# Reshaping a nanobody against a bacterial addiction module protein

The starting design was a 121-residue nanobody, set against a largely helical site on a bacterial addiction module protein.

Target sequence: MAHLDWSHYPTNELKLVYSTLHAQLTLEPELMDSELMADLQTHLQKAAKADGVDVSTHSQWAAWLNDR

Starting nanobody: QVQLQESGGGLVQAGGSLRLSCAASGRIFSINNMGWYRQAPGKERELVATIFFDGVAIYADSVRGRFTIARDNAKNTVYLQMNSLNPEDTAVYYCNARVVDDDDPRLYRYWGQGTQVTVSS

Here is the predicted structure of the unmutated complex.
Amino acid sequence: MAHLDWSHYPTNELKLVYSTLHAQLTLEPELMDSELMADLQTHLQKAAKADGVDVSTHSQWAAWLNDR
Amino acid sequence: QVQLQESGGGLVQAGGSLRLSCAASGRIFSINNMGWYRQAPGKERELVATIFFDGVAIYADSVRGRFTIARDNAKNTVYLQMNSLNPEDTAVYYCNARVVDDDDPRLYRYWGQGTQVTVSS
């Protein structure tokens, strides 16, 4: 499986892209199977954890995503 | 590490209803989403419905308006209410969960064993 190198992009840009794609899941359910979207989510969760966020707590994860 | 326990499948007449349950157990850090895929003989597996931690529910077009997914976060359980069933809904239904591990925040996919739903005309 090929993984994208996300480090070339500002984290706030990646948060916006992820949040936008997530908001579209009801219209584009095939995004559920997107490896790109899953890889982006994993990258952002690693960044959030490095910022001291408990990514297993949905409210902390959501707050971090919206802090852009 | 995470086990999914499905129940509620069976045989039903067209126009009838069934309710599926799927409970997650084991070492659970965070459930990103839980739901069902289905596979009929000779067809590819397809998403049926899934629900995210924030309450967003996703449905395949073929089931929208007839199926309702709901979750009980306290029990790590989701329910799929299937109404107005028709023979085209006949398939093996597999519970699927995407779970976040807090040690390495990767999305891990877990699958149930599958439960048969058969809708007779």

Structures and outcomes alike are computed here, with no assay behind them. Numbering runs sequentially along each chain rather than by an antibody scheme.

The nanobody used all three CDR loops. CDR1 hydrogen-bonded to the target's Gln41, Ser56 and His58. CDR2 lay against the target's His22, Leu25, Thr26, Pro29, Met32, His58 and Trp61, while CDR3 ran along its helix from Ala38 to Lys49. Every substitution below was made in the binder, on the running best.

## Round 1: p.Ser30Phe/p.Ile58Leu

Ser30, in CDR1, hydrogen-bonded to the target's His58 and Ser56 backbone. Ile58, in CDR2, rested on the target's Leu25, Thr26 and Pro29.

Honestly, the p.Ser30Phe/p.Ile58Leu mutant looked like an improvement in predicted binding, and it became the running best. The pose shifted: Phe30 lay against the target's His58 and Trp61, and Leu58 traded Pro29 for Met32. Aromatic packing plausibly repaid the lost hydrogen bonds, though either substitution could have driven the gain.

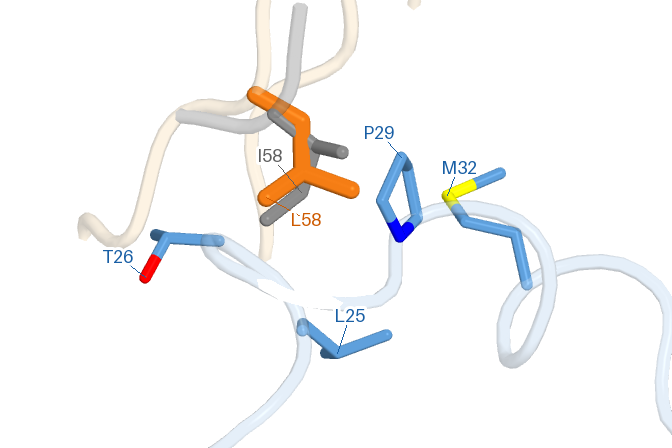
p.Ile58Leu beside target Leu25, Thr26, Pro29 and Met32, with the old side chain gray, the new one orange and target residues blue. These views use one predicted model apiece and draw its polar contacts as dashes; only those that persist from model to model count as bonds in the text.

## Round 2: p.Pro105Phe/p.Arg106Ile

In CDR3, Pro105 touched the target's Gln45 and Lys46 and made a backbone hydrogen bond to Thr42. Arg106 sat near the like charge of target Lys46.

With p.Pro105Phe/p.Arg106Ile in place, predicted engagement was far worse than with the running best. No reliable pose emerged. Removing a charge repulsion might have helped, but two greasy side chains may have suited this polar stretch poorly.

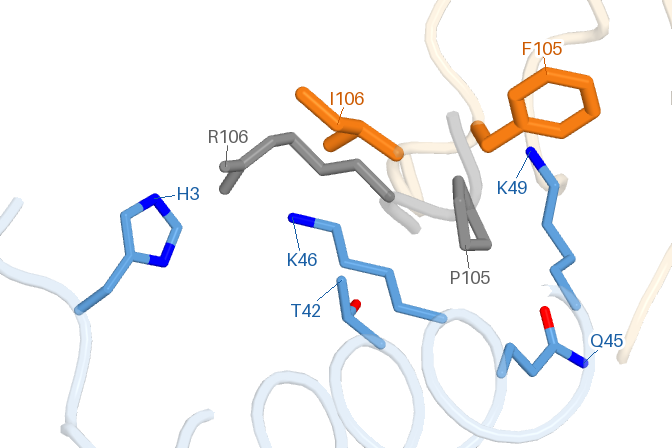
p.Pro105Phe/p.Arg106Ile laid onto the earlier pose, near target Thr42, Gln45 and Lys46.

## Round 3: p.Asp54Glu/p.Ala57Ile

Both sites were in CDR2. Asp54 leaned on the target's His22 and hydrogen-bonded to it, while Ala57 only grazed target Thr26.

Predicted binding with p.Asp54Glu/p.Ala57Ile worsened sharply, and the binder's placement became uncertain. Glutamate keeps the charge but reaches one carbon farther, which may have spoiled the hydrogen bond. The bulkier isoleucine could also have crowded the loop.

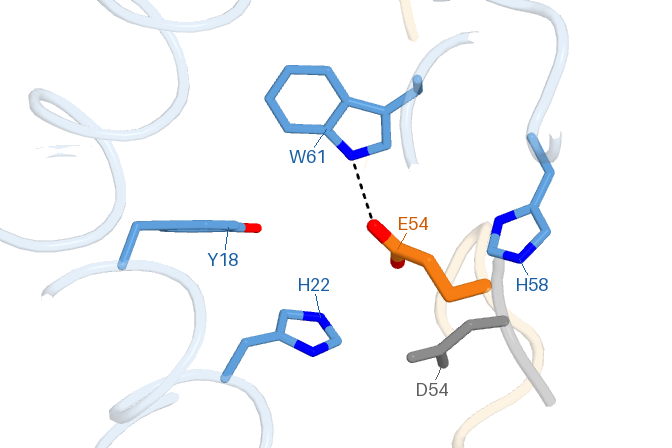
p.Asp54Glu near target Tyr18, His22, His58 and Trp61.

## Round 4: p.Pro105Phe/p.Tyr108Glu

Pro105 sat against the target's Thr42, Gln45 and Lys46. Tyr108, further along CDR3, had no consistent target contact.

The p.Pro105Phe/p.Tyr108Glu mutant looked like a step backward in the prediction. Phe105 lay on the target's Thr42 and Lys46 with a backbone hydrogen bond to His3, and Glu108 made no lasting contact. As the pose moved, the binder's Phe29 gained packing, but its Phe30 and Ile31 left target His58. Tyr108 may have been supporting the loop, although these contacts could not establish that.

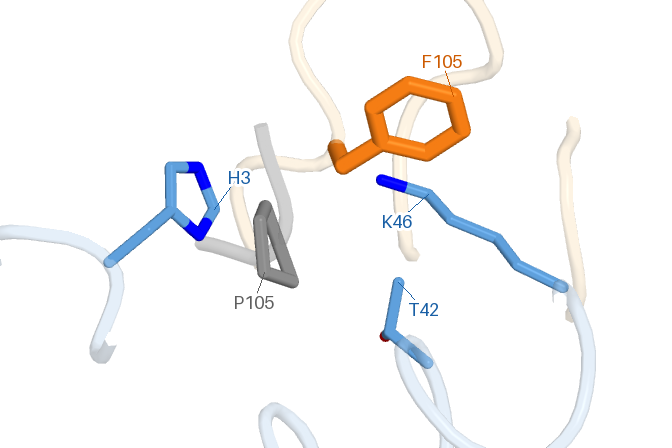
p.Pro105Phe near target His3, Thr42 and Lys46, with the old binder laid onto the new pose.

## Round 5: p.Thr50Ser/p.Asp103Tyr

Thr50, in CDR2, touched the target's Met32. The backbone of Asp103, in CDR3, hydrogen-bonded to target Lys49.

With p.Thr50Ser/p.Asp103Tyr in place, modelled engagement fell far below the running best, without a dependable pose. Serine lacks threonine's methyl group, and tyrosine removes a negative charge near a lysine. Either loss might have mattered.

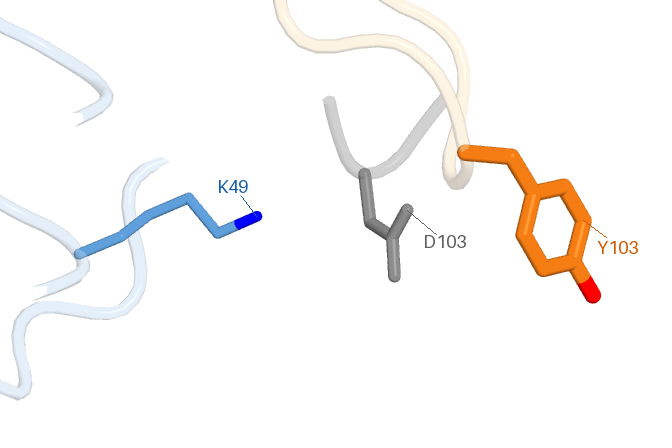
p.Asp103Tyr laid onto the earlier pose, near target Lys49.

## Round 6: p.Phe52Val/p.Leu58Val

These CDR2 residues shared a patch of the target. Phe52 covered its His22, Leu25 and Met32, and Leu58 covered its Leu25, Thr26 and Met32.

Binding with p.Phe52Val/p.Leu58Val was predicted to worsen greatly, and no convincing complex formed. Valine is hydrophobic but short, so shrinking both residues probably left the patch underfilled.

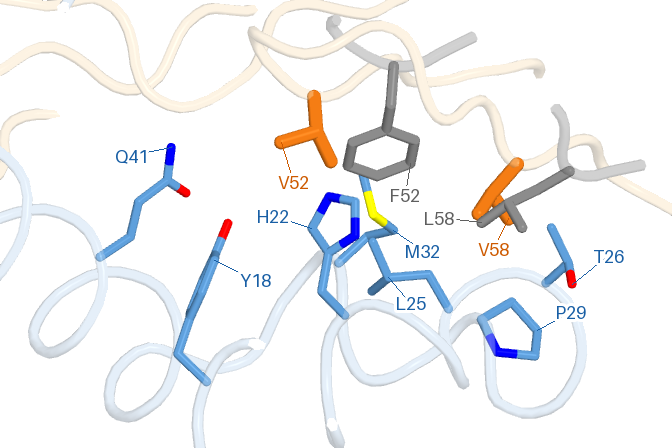
p.Phe52Val/p.Leu58Val near target His22, Leu25, Thr26 and Met32.

## Round 7: p.Leu58Val/p.Arg98Met

Leu58 rested on the target's Leu25, Thr26 and Met32. Arg98, in CDR3, hydrogen-bonded to the backbone of that same methionine.

Honestly, the p.Leu58Val/p.Arg98Met mutant looked like a big step backward, with no trustworthy pose predicted. Methionine cannot donate arginine's side-chain hydrogen bond. Valine at 58 had now appeared in two heavy losses, which cast suspicion on it without isolating it.

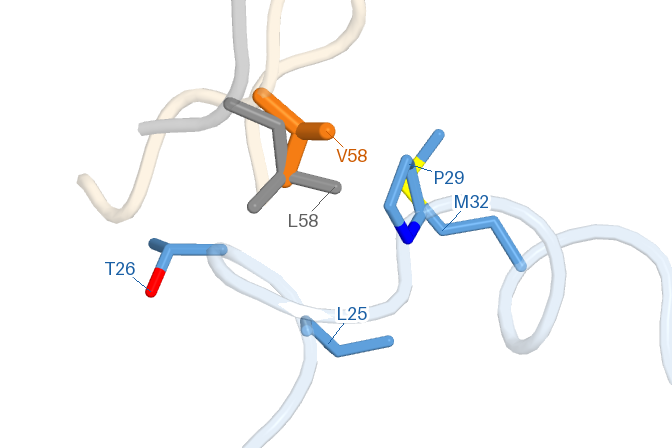
p.Leu58Val beside target Leu25, Thr26, Pro29 and Met32.

## Round 8: p.Asn32Tyr/p.Asp54Leu

Each old residue made a hydrogen bond: CDR1's Asn32 to the target's Gln41, and CDR2's Asp54 to the target's His22.

With p.Asn32Tyr/p.Asp54Leu in place, the target was predicted to be engaged far less well. In a shifted pose, Tyr32 lay on the target's Ala38 and Gln41, and Leu54 nestled among its Tyr18, His22, His58, Trp61, Ala62 and Leu65. Both hydrogen bonds vanished, as did those from the backbones of binder Ile31 and Asp103. The added packing apparently could not replace these polar links.

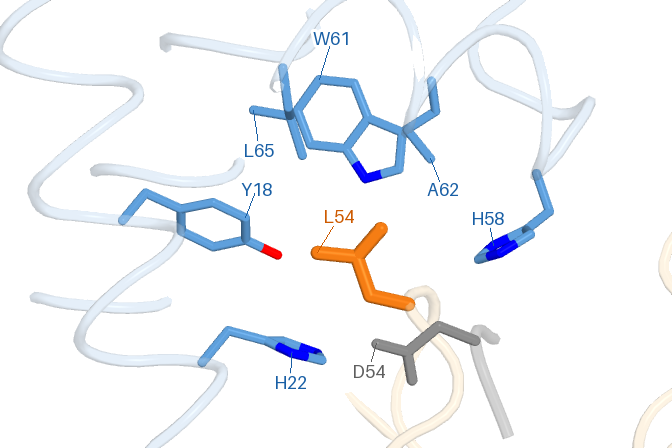
p.Asp54Leu among target Tyr18, His22, His58, Trp61, Ala62 and Leu65.

## Round 9: p.Ile31Val/p.Arg106Leu

Ile31, in CDR1, hydrogen-bonded through its backbone to the target's His58. Arg106 remained close to target Lys46.

Computed binding with p.Ile31Val/p.Arg106Leu worsened steeply, leaving the pose unresolved. The contacts offered little explanation, since valine can make the same backbone bond and leucine removes a repulsion. As in round 2, a hydrophobic residue at 106 accompanied the loss.

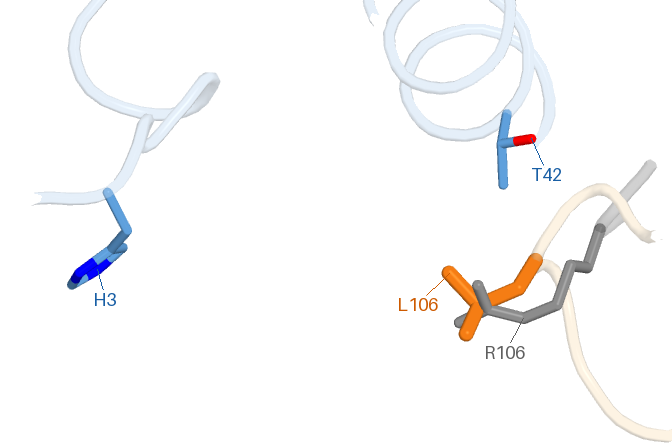
p.Arg106Leu near target His3 and Thr42.

## Round 10: p.Arg106Ala/p.Arg109Thr

Of these CDR3 arginines, Arg106 neighbored the target's Lys46. Arg109 made a salt bridge with target Asp33 and a hydrogen bond to the Met32 backbone.

The p.Arg106Ala/p.Arg109Thr mutant looked like a step backward in modelled binding. Ala106 just brushed the target's Thr42, and Thr109 had no stable contact. The binder's Asp102 gained a salt bridge to target Lys49, but losing the positive partner for target Asp33 may have cost more.

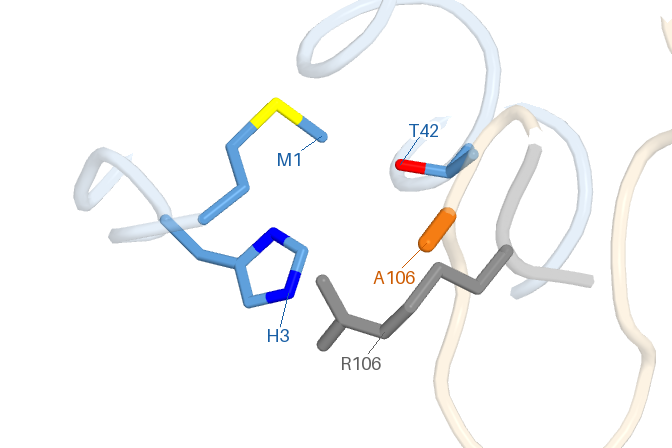
p.Arg106Ala near target Met1, His3 and Thr42.

## Round 11: p.Ile31Val/p.Asp54Leu

Ile31 held the target's His58 through a backbone hydrogen bond, and Asp54 held its His22 through another hydrogen bond.

With p.Ile31Val/p.Asp54Leu in place, expected engagement was much poorer than with the running best, and no pose was credible. Both substitutions had appeared in earlier losses, so blame remained shared. Still, the results with glutamate and leucine were consistent with position 54 preferring a short polar side chain.

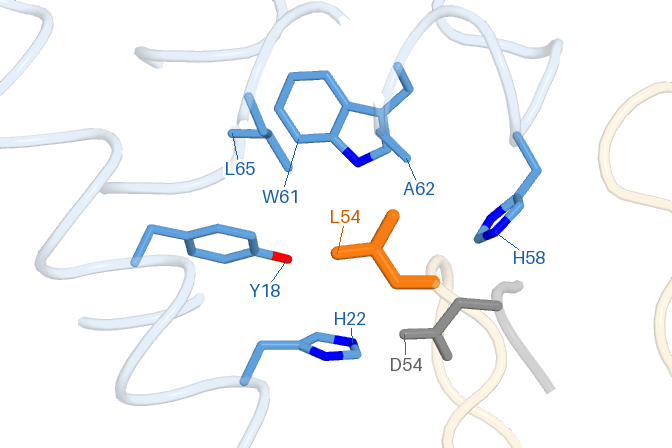
p.Asp54Leu near target Tyr18, His22, His58 and Trp61.

## Round 12: p.Leu58Arg/p.Asp103Asn

Leu58 lay on the target's Leu25, Thr26 and Met32, while Asp103's backbone reached target Lys49.

Predicted binding with p.Leu58Arg/p.Asp103Asn worsened markedly, with no settled placement. Arginine brought a charge to a mostly nonpolar patch, which was probably costly. Asparagine, like tyrosine before it, also removed the acid at 103.

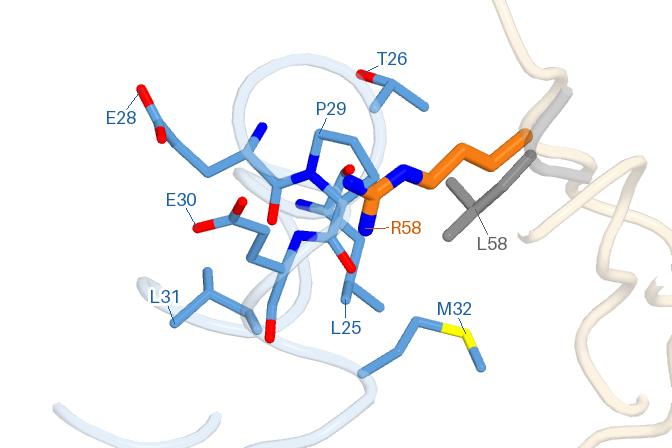
p.Leu58Arg laid onto the earlier pose, near target Leu25, Thr26, Pro29 and Met32.

## Round 13: p.Val56Leu/p.Leu58Trp

In CDR2, Val56 skimmed the target's His22 and Thr26, and Leu58 sat on its Leu25, Thr26 and Met32.

Honestly, the p.Val56Leu/p.Leu58Trp mutant looked like a major predicted setback, and it found no reliable pose. Both side chains grew, perhaps beyond the room available against the target helix.

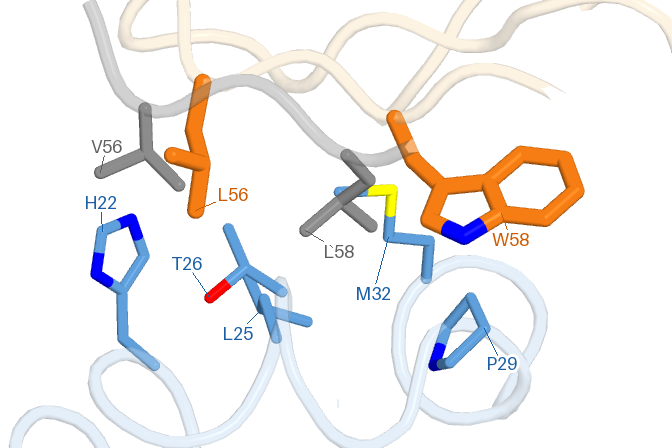
p.Val56Leu/p.Leu58Trp near target His22, Leu25, Thr26 and Met32.

## Round 14: p.Asp104Gln/p.Arg106Leu

Both CDR3 residues were near the target's Lys46, Asp104 as a salt-bridge partner and Arg106 as a like charge.

With p.Asp104Gln/p.Arg106Leu in place, computed engagement was far worse than with the running best, and the pose was uncertain. Neutral glutamine cannot keep the salt bridge. Every variant lacking Arg106 had also lost ground, hinting that the arginine offered something that outweighed its repulsion.

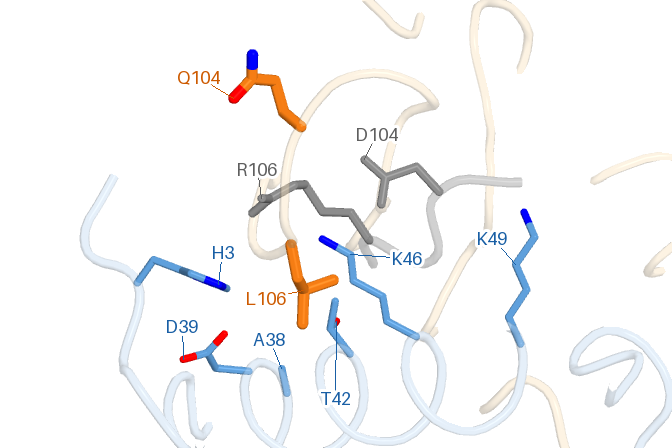
p.Asp104Gln/p.Arg106Leu near target Asp39, Thr42, Lys46 and Lys49.

## Round 15: p.Pro105Phe/p.Arg109Lys

Pro105 met the target's Thr42, Gln45 and Lys46. Arg109 bound target Asp33 and the Met32 backbone.

Binding with p.Pro105Phe/p.Arg109Lys was predicted to improve, making this the running best. Phe105 packed against the target's Thr42 and Lys46, while Lys109 only grazed Asp33. The pose shifted, bringing binder Phe29 onto target Thr42, Gln45 and Lys49 as binder Phe30 and Ile31 left target His58.

Round 4 showed a similar shift yet lost ground, so these contacts alone did not explain the gain. Phe105 may have needed Arg106 and Tyr108, both retained here, or lysine may have contributed.

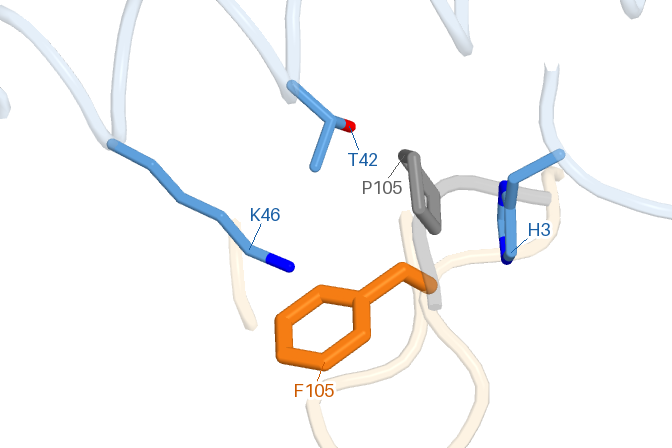
p.Pro105Phe near target His3, Thr42 and Lys46, with the old binder laid onto the new pose.

## Round 16: p.Val99Ile/p.Asp103Glu

In the new running best, neither Val99 nor Asp103, both in CDR3, touched the target consistently.

The p.Val99Ile/p.Asp103Glu mutant looked like an improvement in predicted binding and was carried forward. Neither new residue made a steady contact either. However, binder Phe30 moved from the target's Gln41 and Gln45 back to His58 and Trp61, and binder Phe29 exchanged target Thr42 for Val55. The effect was presumably indirect, perhaps through loop shape.

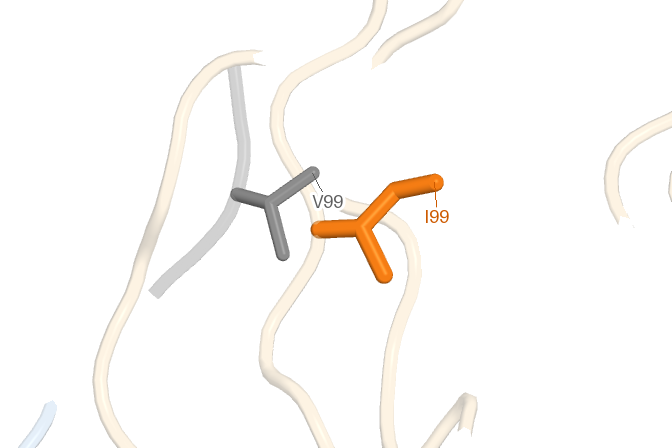
p.Val99Ile, with no target residue close enough to be drawn.

## Round 17: p.Leu58Phe/p.Leu107Arg

Leu58 now rested on the target's Thr26 and Pro29. Leu107, in CDR3, covered target Ala38.

With p.Leu58Phe/p.Leu107Arg in place, predicted engagement dropped far below the running best, with no dependable pose. The ring may have been too broad for position 58, and arginine placed a charge over a small nonpolar contact.

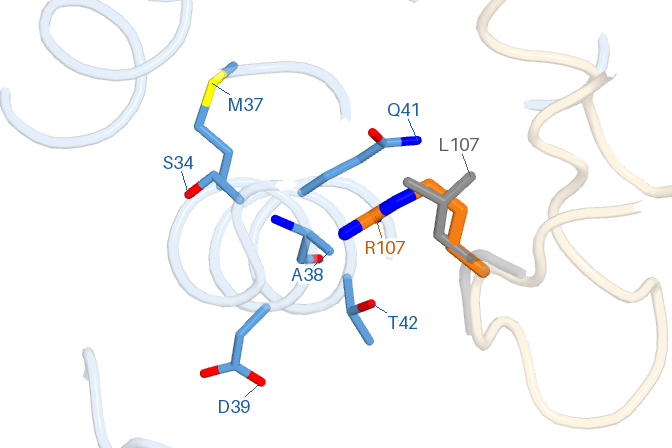
p.Leu107Arg laid onto the earlier pose, near target Ala38, Asp39 and Gln41.

## Round 18: p.Phe29Leu/p.Phe52Tyr

Phe29, in CDR1, lay against the target's Lys49, Val55 and Ser56. Phe52 covered the target's His22, Leu25 and Met32.

Modelled binding with p.Phe29Leu/p.Phe52Tyr worsened greatly. Leu29 made no lasting contact, Tyr52 kept only target Leu25, and the shifted pose pulled binder Phe30 off target His58 and Trp61. Leucine may have lacked the reach, and tyrosine's hydroxyl may have fitted the nonpolar patch badly.

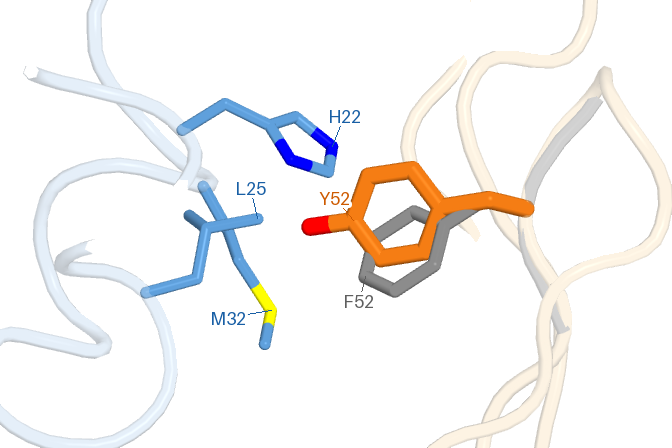
p.Phe52Tyr near target His22, Leu25 and Met32, with the old binder laid onto the new pose.

## What this target wants

The overall best came from round 16 and carried p.Ser30Phe/p.Ile58Leu/p.Val99Ile/p.Asp103Glu/p.Pro105Phe/p.Arg109Lys. It had a confidently modelled interface and was predicted to bind far better than the start.

Final nanobody: QVQLQESGGGLVQAGGSLRLSCAASGRIFFINNMGWYRQAPGKERELVATIFFDGVALYADSVRGRFTIARDNAKNTVYLQMNSLNPEDTAVYYCNARIVDDEDFRLYKYWGQGTQVTVSS

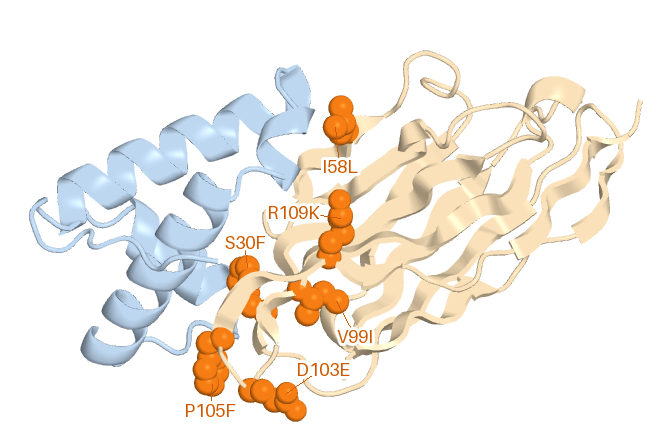
The whole final complex, target pale blue and binder pale orange, with side chains that differ from the start as orange spheres.

Because substitutions came in pairs, single-position preferences remain inferences. The predictions favor phenylalanines across CDR1 and CDR2: Phe29 on the target's Lys49, Val55 and Ser56, Phe30 and Phe53 on its His58 and Trp61, and Phe52 on its His22, Leu25 and Met32. They favor medium-sized aliphatic residues at binder positions 58, over target Thr26 and Pro29, and 107, over target Ala38.

Around that packing, they favor hydrogen bonds from binder Asn32 to target Gln41, Asp54 to target His22, and the Ile31 backbone to target His58. The target's acids appear to want positive partners in CDR3. In the final model, binder Arg98 and Lys109 formed salt bridges with target Asp33, and Arg106, once an apparent liability, paired with target Asp39.

The predictions argue against shrinking, enlarging or charging Leu58, replacing Phe52, trading the polar anchors for hydrophobic bulk, or stripping CDR3 of its charges.